The starting design is a helical minibinder of 92 residues, directed against the XisI protein of an Armatimonadota bacterium. It lays its second helix across a largely hydrophobic patch of the target, with its first and third helices at the edges. All structures and binding effects described here come from computational models, and none has been measured.

Target sequence: MEKINSYRNAIHGLLTEHHDFLAVHTRTDVETEIVSDDVNGQYMVMRVGWRGETRVRRPLFYLRLKDGNVHIEEDWTKDGIFHELVEAGVAPWDIVLAFQPPTLREAHKLTPA

Starting design: MDIAKLLKEVLEEKFPKLSEEKIVAIVYVFMIALFYPVDKNSKLEKRFKKLSDVKLDEVMEAFLEKVEKKFGKKLSKEFKKKLKKVIKKYKQ

Predicted complex (target, then binder):
């Protein structure tokens, strides 16, 4: 389906952009890895390592592509991956916030400014 | 789960004169207002300029009516608080 391929390509672009930005601008013991599974629609930029004495082992964001919708499962980006998905051409009504009511407000506490 | 789709449906049903561009902008603005930090986001201001001729308070009330019906009064009140804050800040 043309729409699903378009959304997949948008997600691939975001994975690459965030990975490349962190790879260039991070001088800590934190590695950044893309985890991408086009068969099952699973997409993450993972951060693994140490920030000083603090263990870092979590996705920057975790997206699922399912039934023509992009599900935001984790979002630790500064301004929210929602902005970037819409700018990349994903219709905002095709984006599913996994913690949609007040629970997504709590998920925002997982992406400190 | 389908808050953005619910809003799109309300817009199409109750505000049929809205262009697709304005529907995208409204859904974007409302979703950001409800679920993301609003301050320091110049993209939000840009989208609000496209909505200067849209009665956002009327859109908000129509949307919140559906939110209350589907999800209850508590969530509708929380959403109203967030939406009013953003609309007041960026009202055109």
């Amino acid at each position: 389906m043309e729409k699903i391929n378009s959304y997949r390509n948008a997600i691939h672009g975001l994975l690459t952009e965030h990975h490349d930005f962190l790879a260039v601008h991070t001088r800590t013991d934190v590695e950044t890895e893309i985890v991408s599974d086009d068969v099952n629609g699973q997409y993450m930029v993972m951060r693994v390592g140490w920030r000083g004495e603090t263990r870092v082992r979590r996705p920057l964001f975790y997206l699922r592509l399912k039934d023509g919708n992009v599900h935001i499962e984790e979002d630790w980006t500064k301004d929210g991956i929602f902005h970037e998905l819409v700018e990349a051409g994903v219709a905002p009504w095709d984006i599913v916030l996994a913690f949609q009511p007040p629970t997504l407000r709590e998920a925002h506490k997982l992406t400190p400014a | 789960m389908d808050i953005a789709k619910l809003l799109k449906e309300v817009l199409e049903e109750k505000f049929p004169k809205l262009s697709e561009e304005k529907i995208v902008a409204i859904v974007y603005v409302f979703m950001i207002a409800l679920f993301y930090p609003v301050d320091k986001n110049s993209k939000l201001e840009k989208r609000f300029k496209k909505l200067s001729d849209v009665k956002l308070d009327e859109v908000m009330e129509a949307f919140l009516e559906k939110v209350e019906k589907k999800f209850g009064k508590k969530l509708s009140k929380e959403f109203k608080k967030k939406l009013k804050k953003v609309i007041k800040k960026y009202k055109q």

On the central helix, Ile23, Val24 and Val27 cover the target's Pro92 and Trp93, while Tyr28, Met31 and Ile32 gather around its Phe82. Phe35 and Tyr36 extend the contact to target Leu97. At the edges, binder Lys5 and Arg47 form salt bridges with target Asp94 and Glu87, respectively. Each variant is made from, and compared with, the working design, meaning the best one so far.

The first variant is K8V/V24Y/Y36M. Binder Lys8 and Val24 rest on target Trp93, with Val24 also on Pro92, while Tyr36 hydrogen-bonds to target Asp75 and lies against Phe82 and Leu97. In short, binding is likely much worse. No reliable bound arrangement emerges, and the starting design stays. Tyrosine may crowd position 24, and methionine cannot replace the Tyr36 hydroxyl, but these effects cannot be separated.

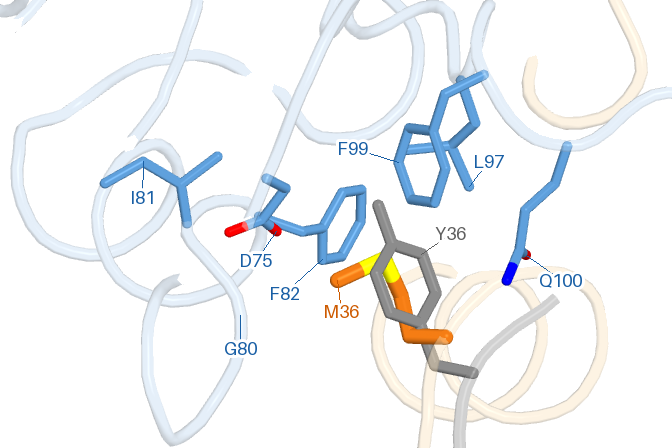
Y36M near target Asp75, Phe82 and Leu97, with the old side chain gray, the new one orange and target residues blue. Throughout, dashed lines are the polar contacts of just the one model drawn; the text counts only contacts that most of the models share.

D2P replaces a binder aspartate that has no stable target contact. The variant is predicted to bind about as well as the working design and is not kept. Pro2 meets target Val96, but the binder shifts and Lys5 loses its hydrogen bond to the target's Trp93 backbone, perhaps cancelling the gain.

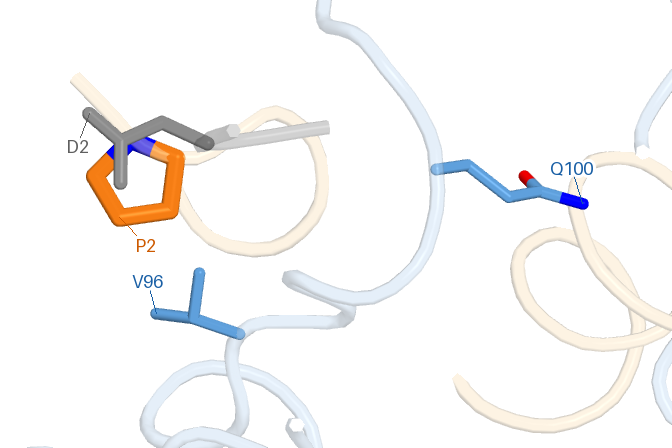
D2P beside target Val96 and Gln100.

V86A shortens the binder's own Val86, which lies in the fifth helix without a lasting target contact. Predicted affinity is similar, and the working design is unchanged. Alanine makes no contact either, so the interface probably depends little on this side chain.

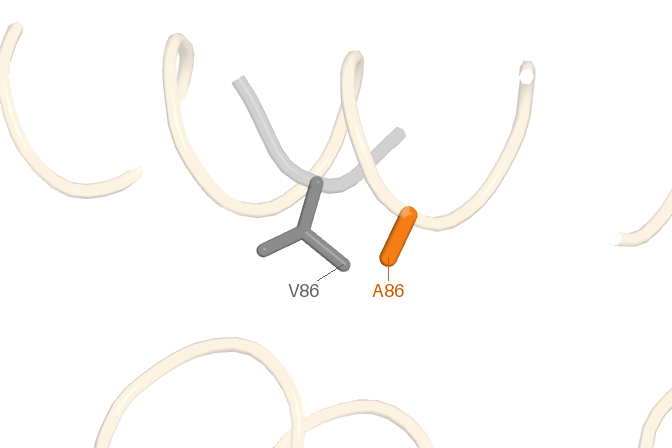
V86A, with no target residue near enough to be drawn.

I23Q places a polar side chain where binder Ile23 leans on target Trp93. Modelled affinity increases, and the variant becomes the working design. Gln23 still lies against the indole, and binder Leu75 now reaches target Ala107. Glutamine may suit a partly exposed position, since its methylenes can cover the ring while its amide faces water.

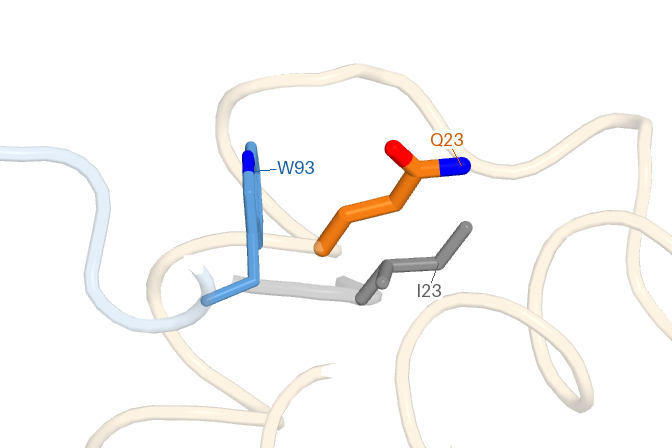
I23Q against target Trp93.

In K5D/M31F/I32V/L75R, the original Lys5 engages target Asn69, Trp93 and Asp94. Met31 and Ile32 cover target Phe82, Met31 also reaching Leu97, and Leu75 touches Ala107. The prediction is far worse binding, so the variant is dropped. The model finds no convincing placement for it. An aspartate facing Asp94 would turn attraction into repulsion, and a rigid ring may fit poorly at position 31, though neither is tested alone.

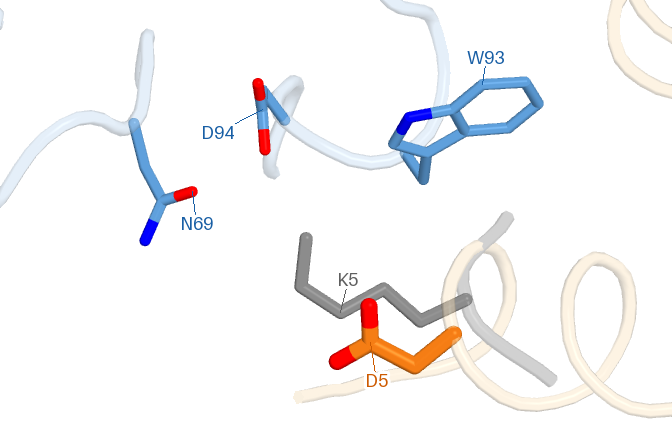
K5D near target Asn69, Trp93 and Asp94.

K5H/Y36W/L75H/F79I alters Lys5 and Leu75 again, along with Tyr36, which lies on target Gly80, Phe82 and Leu97, and Phe79, which grazes target Leu104. Binding is likely worse, and the variant is set aside. In a shifted complex, His5 keeps Trp93 but loses Asn69 and Asp94, Trp36 gives up Gly80, and His75 and Ile79 make no stable contact. Histidine, shorter and mostly neutral, is probably a poor substitute for lysine here.

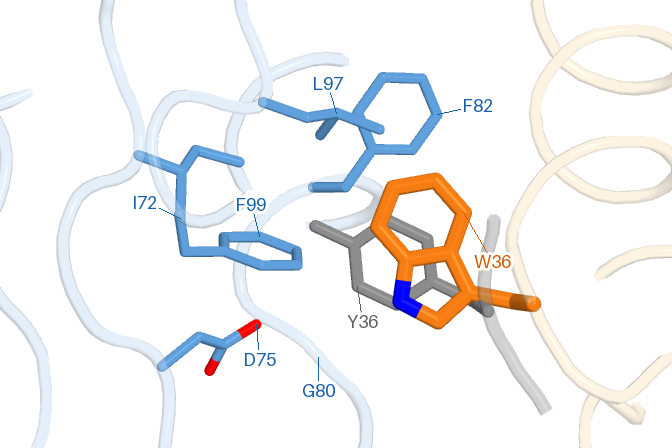
Y36W among target Gly80, Phe82 and Leu97.

E20K/Y28D/F79L changes binder Glu20 and Phe79, which only brush target Trp93 and Leu104, respectively. It also changes Tyr28, which covers target Phe82, His83 and Val86 and hydrogen-bonds to His83. This is predicted to be a weaker binder and is not retained. Asp28 keeps the hydrogen bond but loses Phe82, and Lys5 loses its polar links. Despite minor new contacts elsewhere, the missing aromatic surface plausibly contributes.

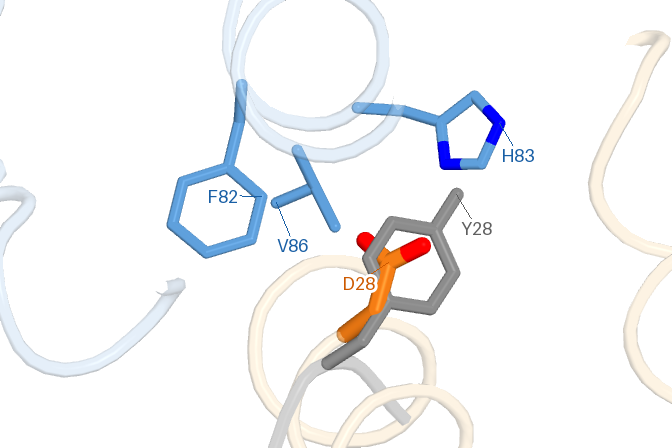
Y28D beside target Phe82, His83 and Val86.

A4G/L7A/I32R/L34A affects binder Ala4, on target Trp93, and Ile32, on target Phe82; Leu7 and Leu34 have no regular target contact. Predicted affinity is higher, and all these replacements enter the working design. Arg32 stays on Phe82 and adds a hydrogen bond to the backbone of target Asp79, as its long stem and polar tip allow. Gly4 only skims Pro92 and Trp93, while Met31 gains Pro92 and Leu75 leaves Ala107. The smaller side chains may help the helices settle, but no single replacement can be credited.

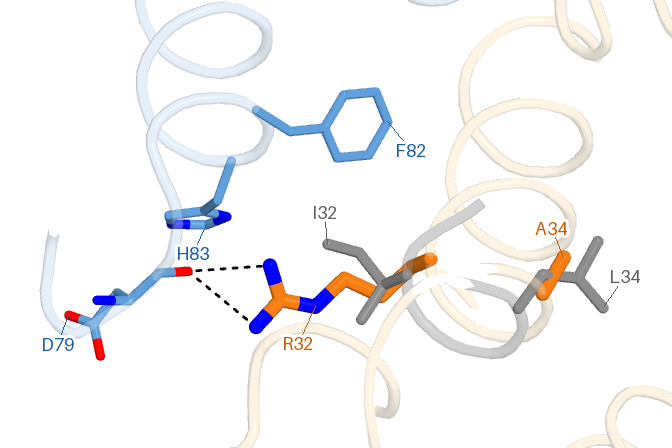
I32R/L34A, with target Asp79, Phe82 and His83.

Y28H/L75M/E78H exchanges Tyr28, with its hydrogen bond to target His83, and binder Leu75 and Glu78, both in faint contact with target Thr103. Computed affinity decreases, so the working design stands. His28 still covers Phe82 and Val86 but lacks the hydrogen bond, Met75 settles on Thr103, and His78 is free of the target. Together with the aspartate variant, this suggests that position 28 benefits from both tyrosine's ring and its hydroxyl.

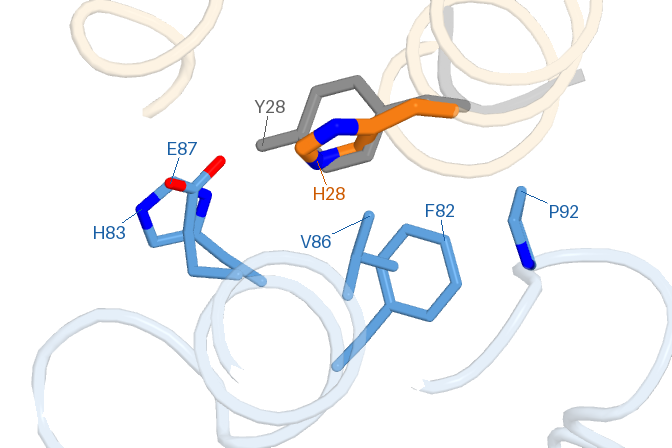
Y28H near target Phe82, His83 and Val86.

Q23Y/F35H/L75A/E78R replaces Gln23 on target Trp93, Phe35 on target Leu97, and the same pair near Thr103. The model calls it worse, and it is discarded. Tyr23 and His35 keep their partners in a shifted complex, Ala75 loses contact, and Arg78 forms a salt bridge with target Glu106. That peripheral bridge may not repay the cost of a more polar ring against Leu97.

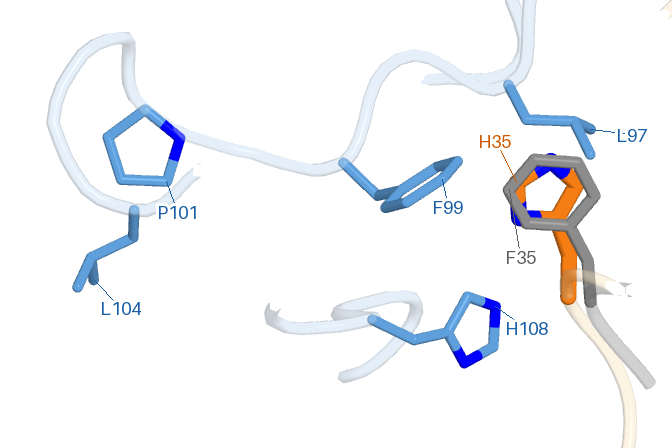
F35H near target Leu97, Phe99 and Pro101.

K8R/Y28R/R47N/K74R changes Lys8 on target Trp93, Tyr28 on Phe82 and Val86, Arg47 in its salt bridge with Glu87, and the noncontacting Lys74. Much worse binding is likely, and the variant is abandoned. No dependable complex is obtained. Placing a charge on the hydrophobic patch while removing the link to Glu87 is a possible explanation.

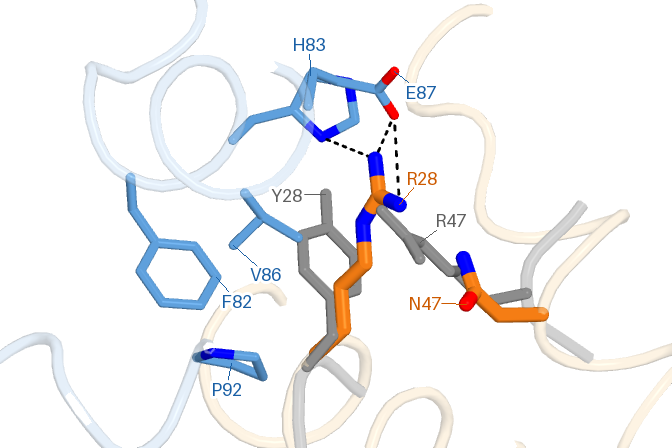
Y28R/R47N facing target Phe82, His83, Val86 and Glu87.

R47Y alone removes the binder arginine paired with target Glu87. The variant is expected to be an equally effective binder and is not adopted. Tyr47 hydrogen-bonds to Glu87, and as the binder shifts, its Lys46 takes over the salt bridge, which probably compensates.

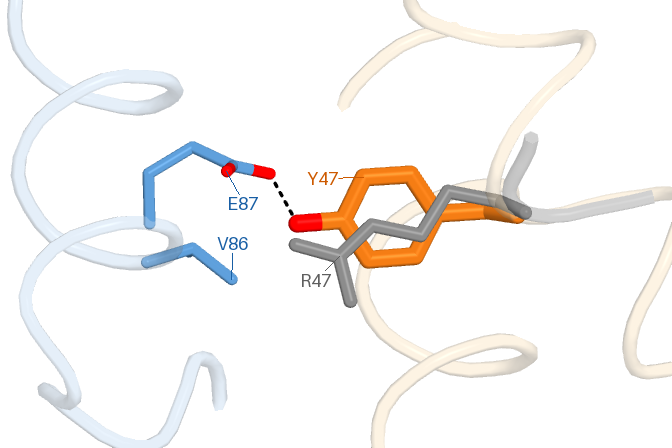
R47Y beside target Val86 and Glu87.

In M31V/F71S/L75F, the original Met31 spans target Phe82, Pro92 and Leu97, Phe71 has no settled contact, and Leu75 grazes Thr103. Predicted affinity is lower, and the working design remains. Val31 reaches only Phe82, while the binder moves and makes new contacts with target Leu110 and Thr111. These apparently fail to offset the loss of methionine's long, flexible reach, although losing Phe71 could also disturb the binder's fold.

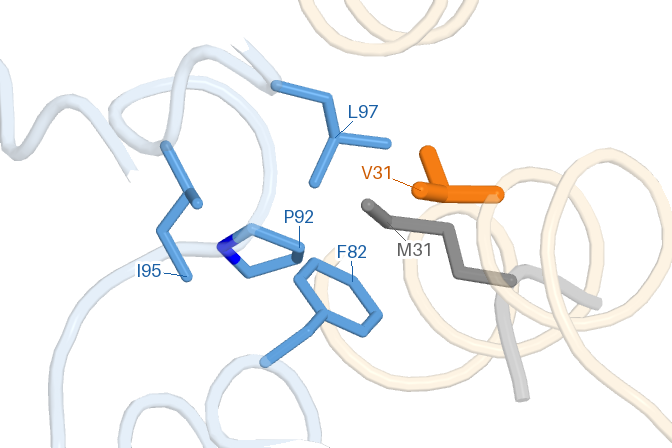
M31V among target Phe82, Pro92, Ile95 and Leu97.

D2Y returns to binder Asp2, now loosely touching target Trp93, Ile95 and Val96. Modelled affinity is maintained, and the replacement is not taken up. Tyr2 lies on Val96 and Tyr36 gains Leu97, while binder Lys43 leaves target Asp79. As with proline, covering Val96 seems to bring little net benefit.

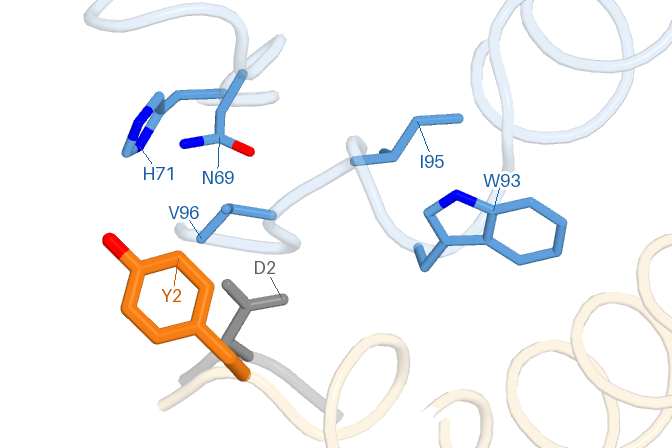
D2Y near target Trp93, Ile95 and Val96.

E78D shortens a binder glutamate at the fringe of target Thr103. The model finds no real difference, and Glu78 stays. Aspartate keeps the charge and loses the contact, which was presumably too slight to matter.

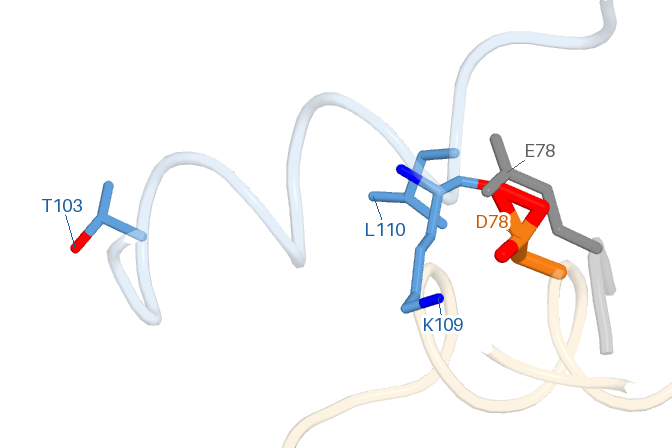
E78D near target Thr103, Lys109 and Leu110.

D2L/K8R/R32V alters Asp2 near target Val96, Lys8 on Trp93, and Arg32, which touches Phe82 and bonds to the Asp79 backbone. Binding is likely unchanged, and the variant is not kept. Leu2 meets Val96, Arg8 stays on Trp93, and Val32 covers Phe82 and His83 without the hydrogen bond. That bond therefore appears dispensable in this combination. The result also makes Arg8 and Val32 less likely causes of the earlier large losses.

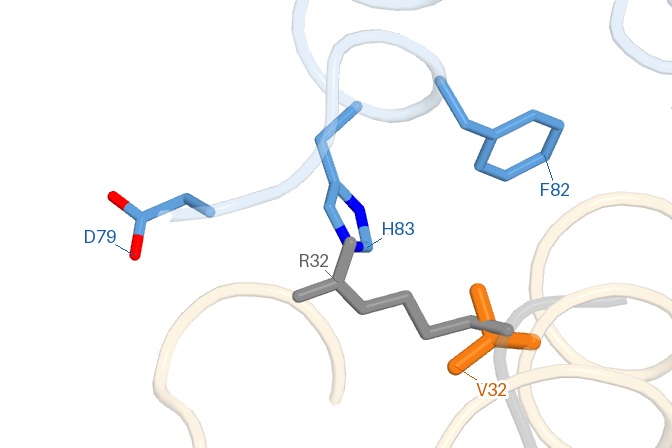
R32V beside target Asp79, Phe82 and His83.

R47Y/D53G/K80R again replaces the arginine paired with target Glu87, together with binder Asp53, in a loop, and Lys80, in the fifth helix, neither in steady target contact. It is predicted to be a stronger binder and becomes the working design. Tyr47 hydrogen-bonds to Glu87 and now also rests on target Val86, Lys46 supplies the salt bridge, and Met31 gains Ile95. Since R47Y alone was neutral, the gain seems to need one or both of the other replacements. They remain out of contact and may act through the binder's conformation.

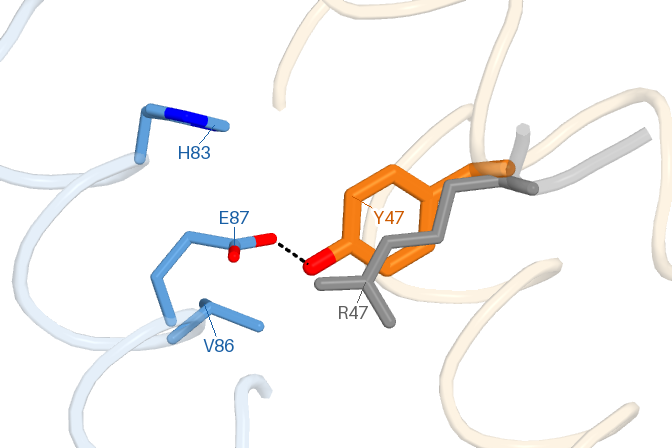
R47Y with target His83, Val86 and Glu87.

Y28K/R32D/Y36L/Y47D replaces binder residues that hydrogen-bond to target His83, Asp79, Asp75 and Glu87, in that order, and also cover Phe82, Val86 and Leu97 between them. Predicted affinity is far lower, and the variant is rejected. The binder shifts and those hydrogen bonds disappear. Asp32 leaves Phe82 for His83, Leu36 loses Leu97, and Asp47 disengages. Aspartates near the acidic Asp79 and Glu87 probably add repulsion that a new bridge from Lys43 to Asp79 cannot offset.

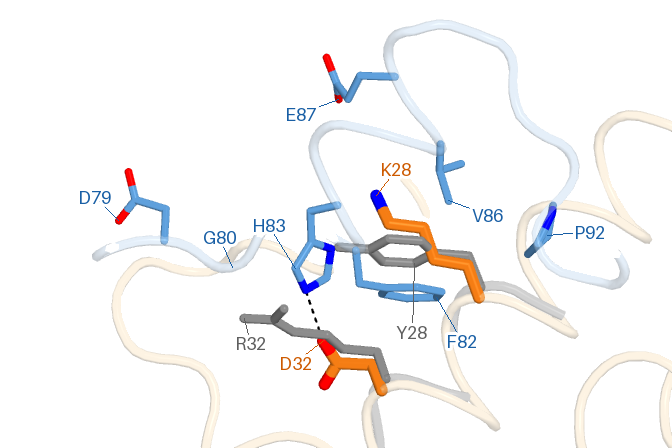
Y28K/R32D near target Asp79, Phe82, His83 and Val86.

The best design overall is thus A4G/L7A/I23Q/I32R/L34A/R47Y/D53G/K80R. It is predicted to bind far better than the start, and its interface is modelled with confidence.

Final design: MDIGKLAKEVLEEKFPKLSEEKQVAIVYVFMRAAFYPVDKNSKLEKYFKKLSGVKLDEVMEAFLEKVEKKFGKKLSKEFRKKLKKVIKKYKQ

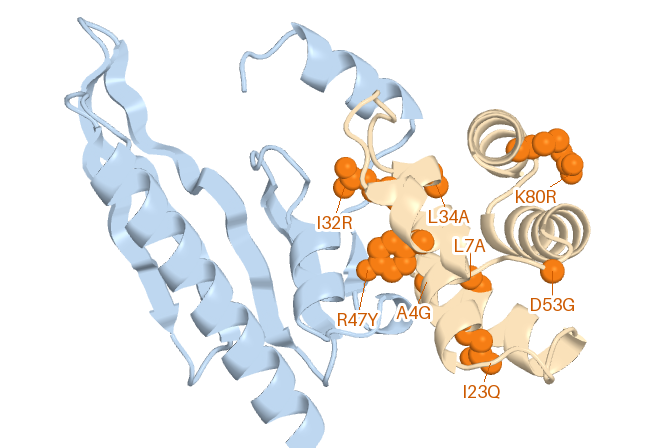
The final complex, with the target pale blue, the binder pale orange and side chains that differ from the start as orange spheres.

The predictions favor a binder that covers the target's Phe82, Pro92, Trp93 and Leu97 with nonpolar surface and meets the surrounding acids with hydrogen-bond donors or positive charge. At the center, the binder is best served by tyrosines at 28 and 36, reaching target His83 and Asp75, a flexible methionine at 31, phenylalanine at 35 and compact valines at 24 and 27. At the edges, the models favor Lys5 opposite target Asp94, Gln23 on Trp93, and Tyr47 with Lys46 at Glu87. Position 32 accepts arginine or a branched aliphatic side chain against Phe82, and extra contacts from position 2 or the fifth helix show no clear benefit. The changes to avoid are acidic residues at 5, 32 and 47, replacement of either central tyrosine, and a shorter or more rigid side chain at 31, although these warnings rest on variants with several simultaneous replacements.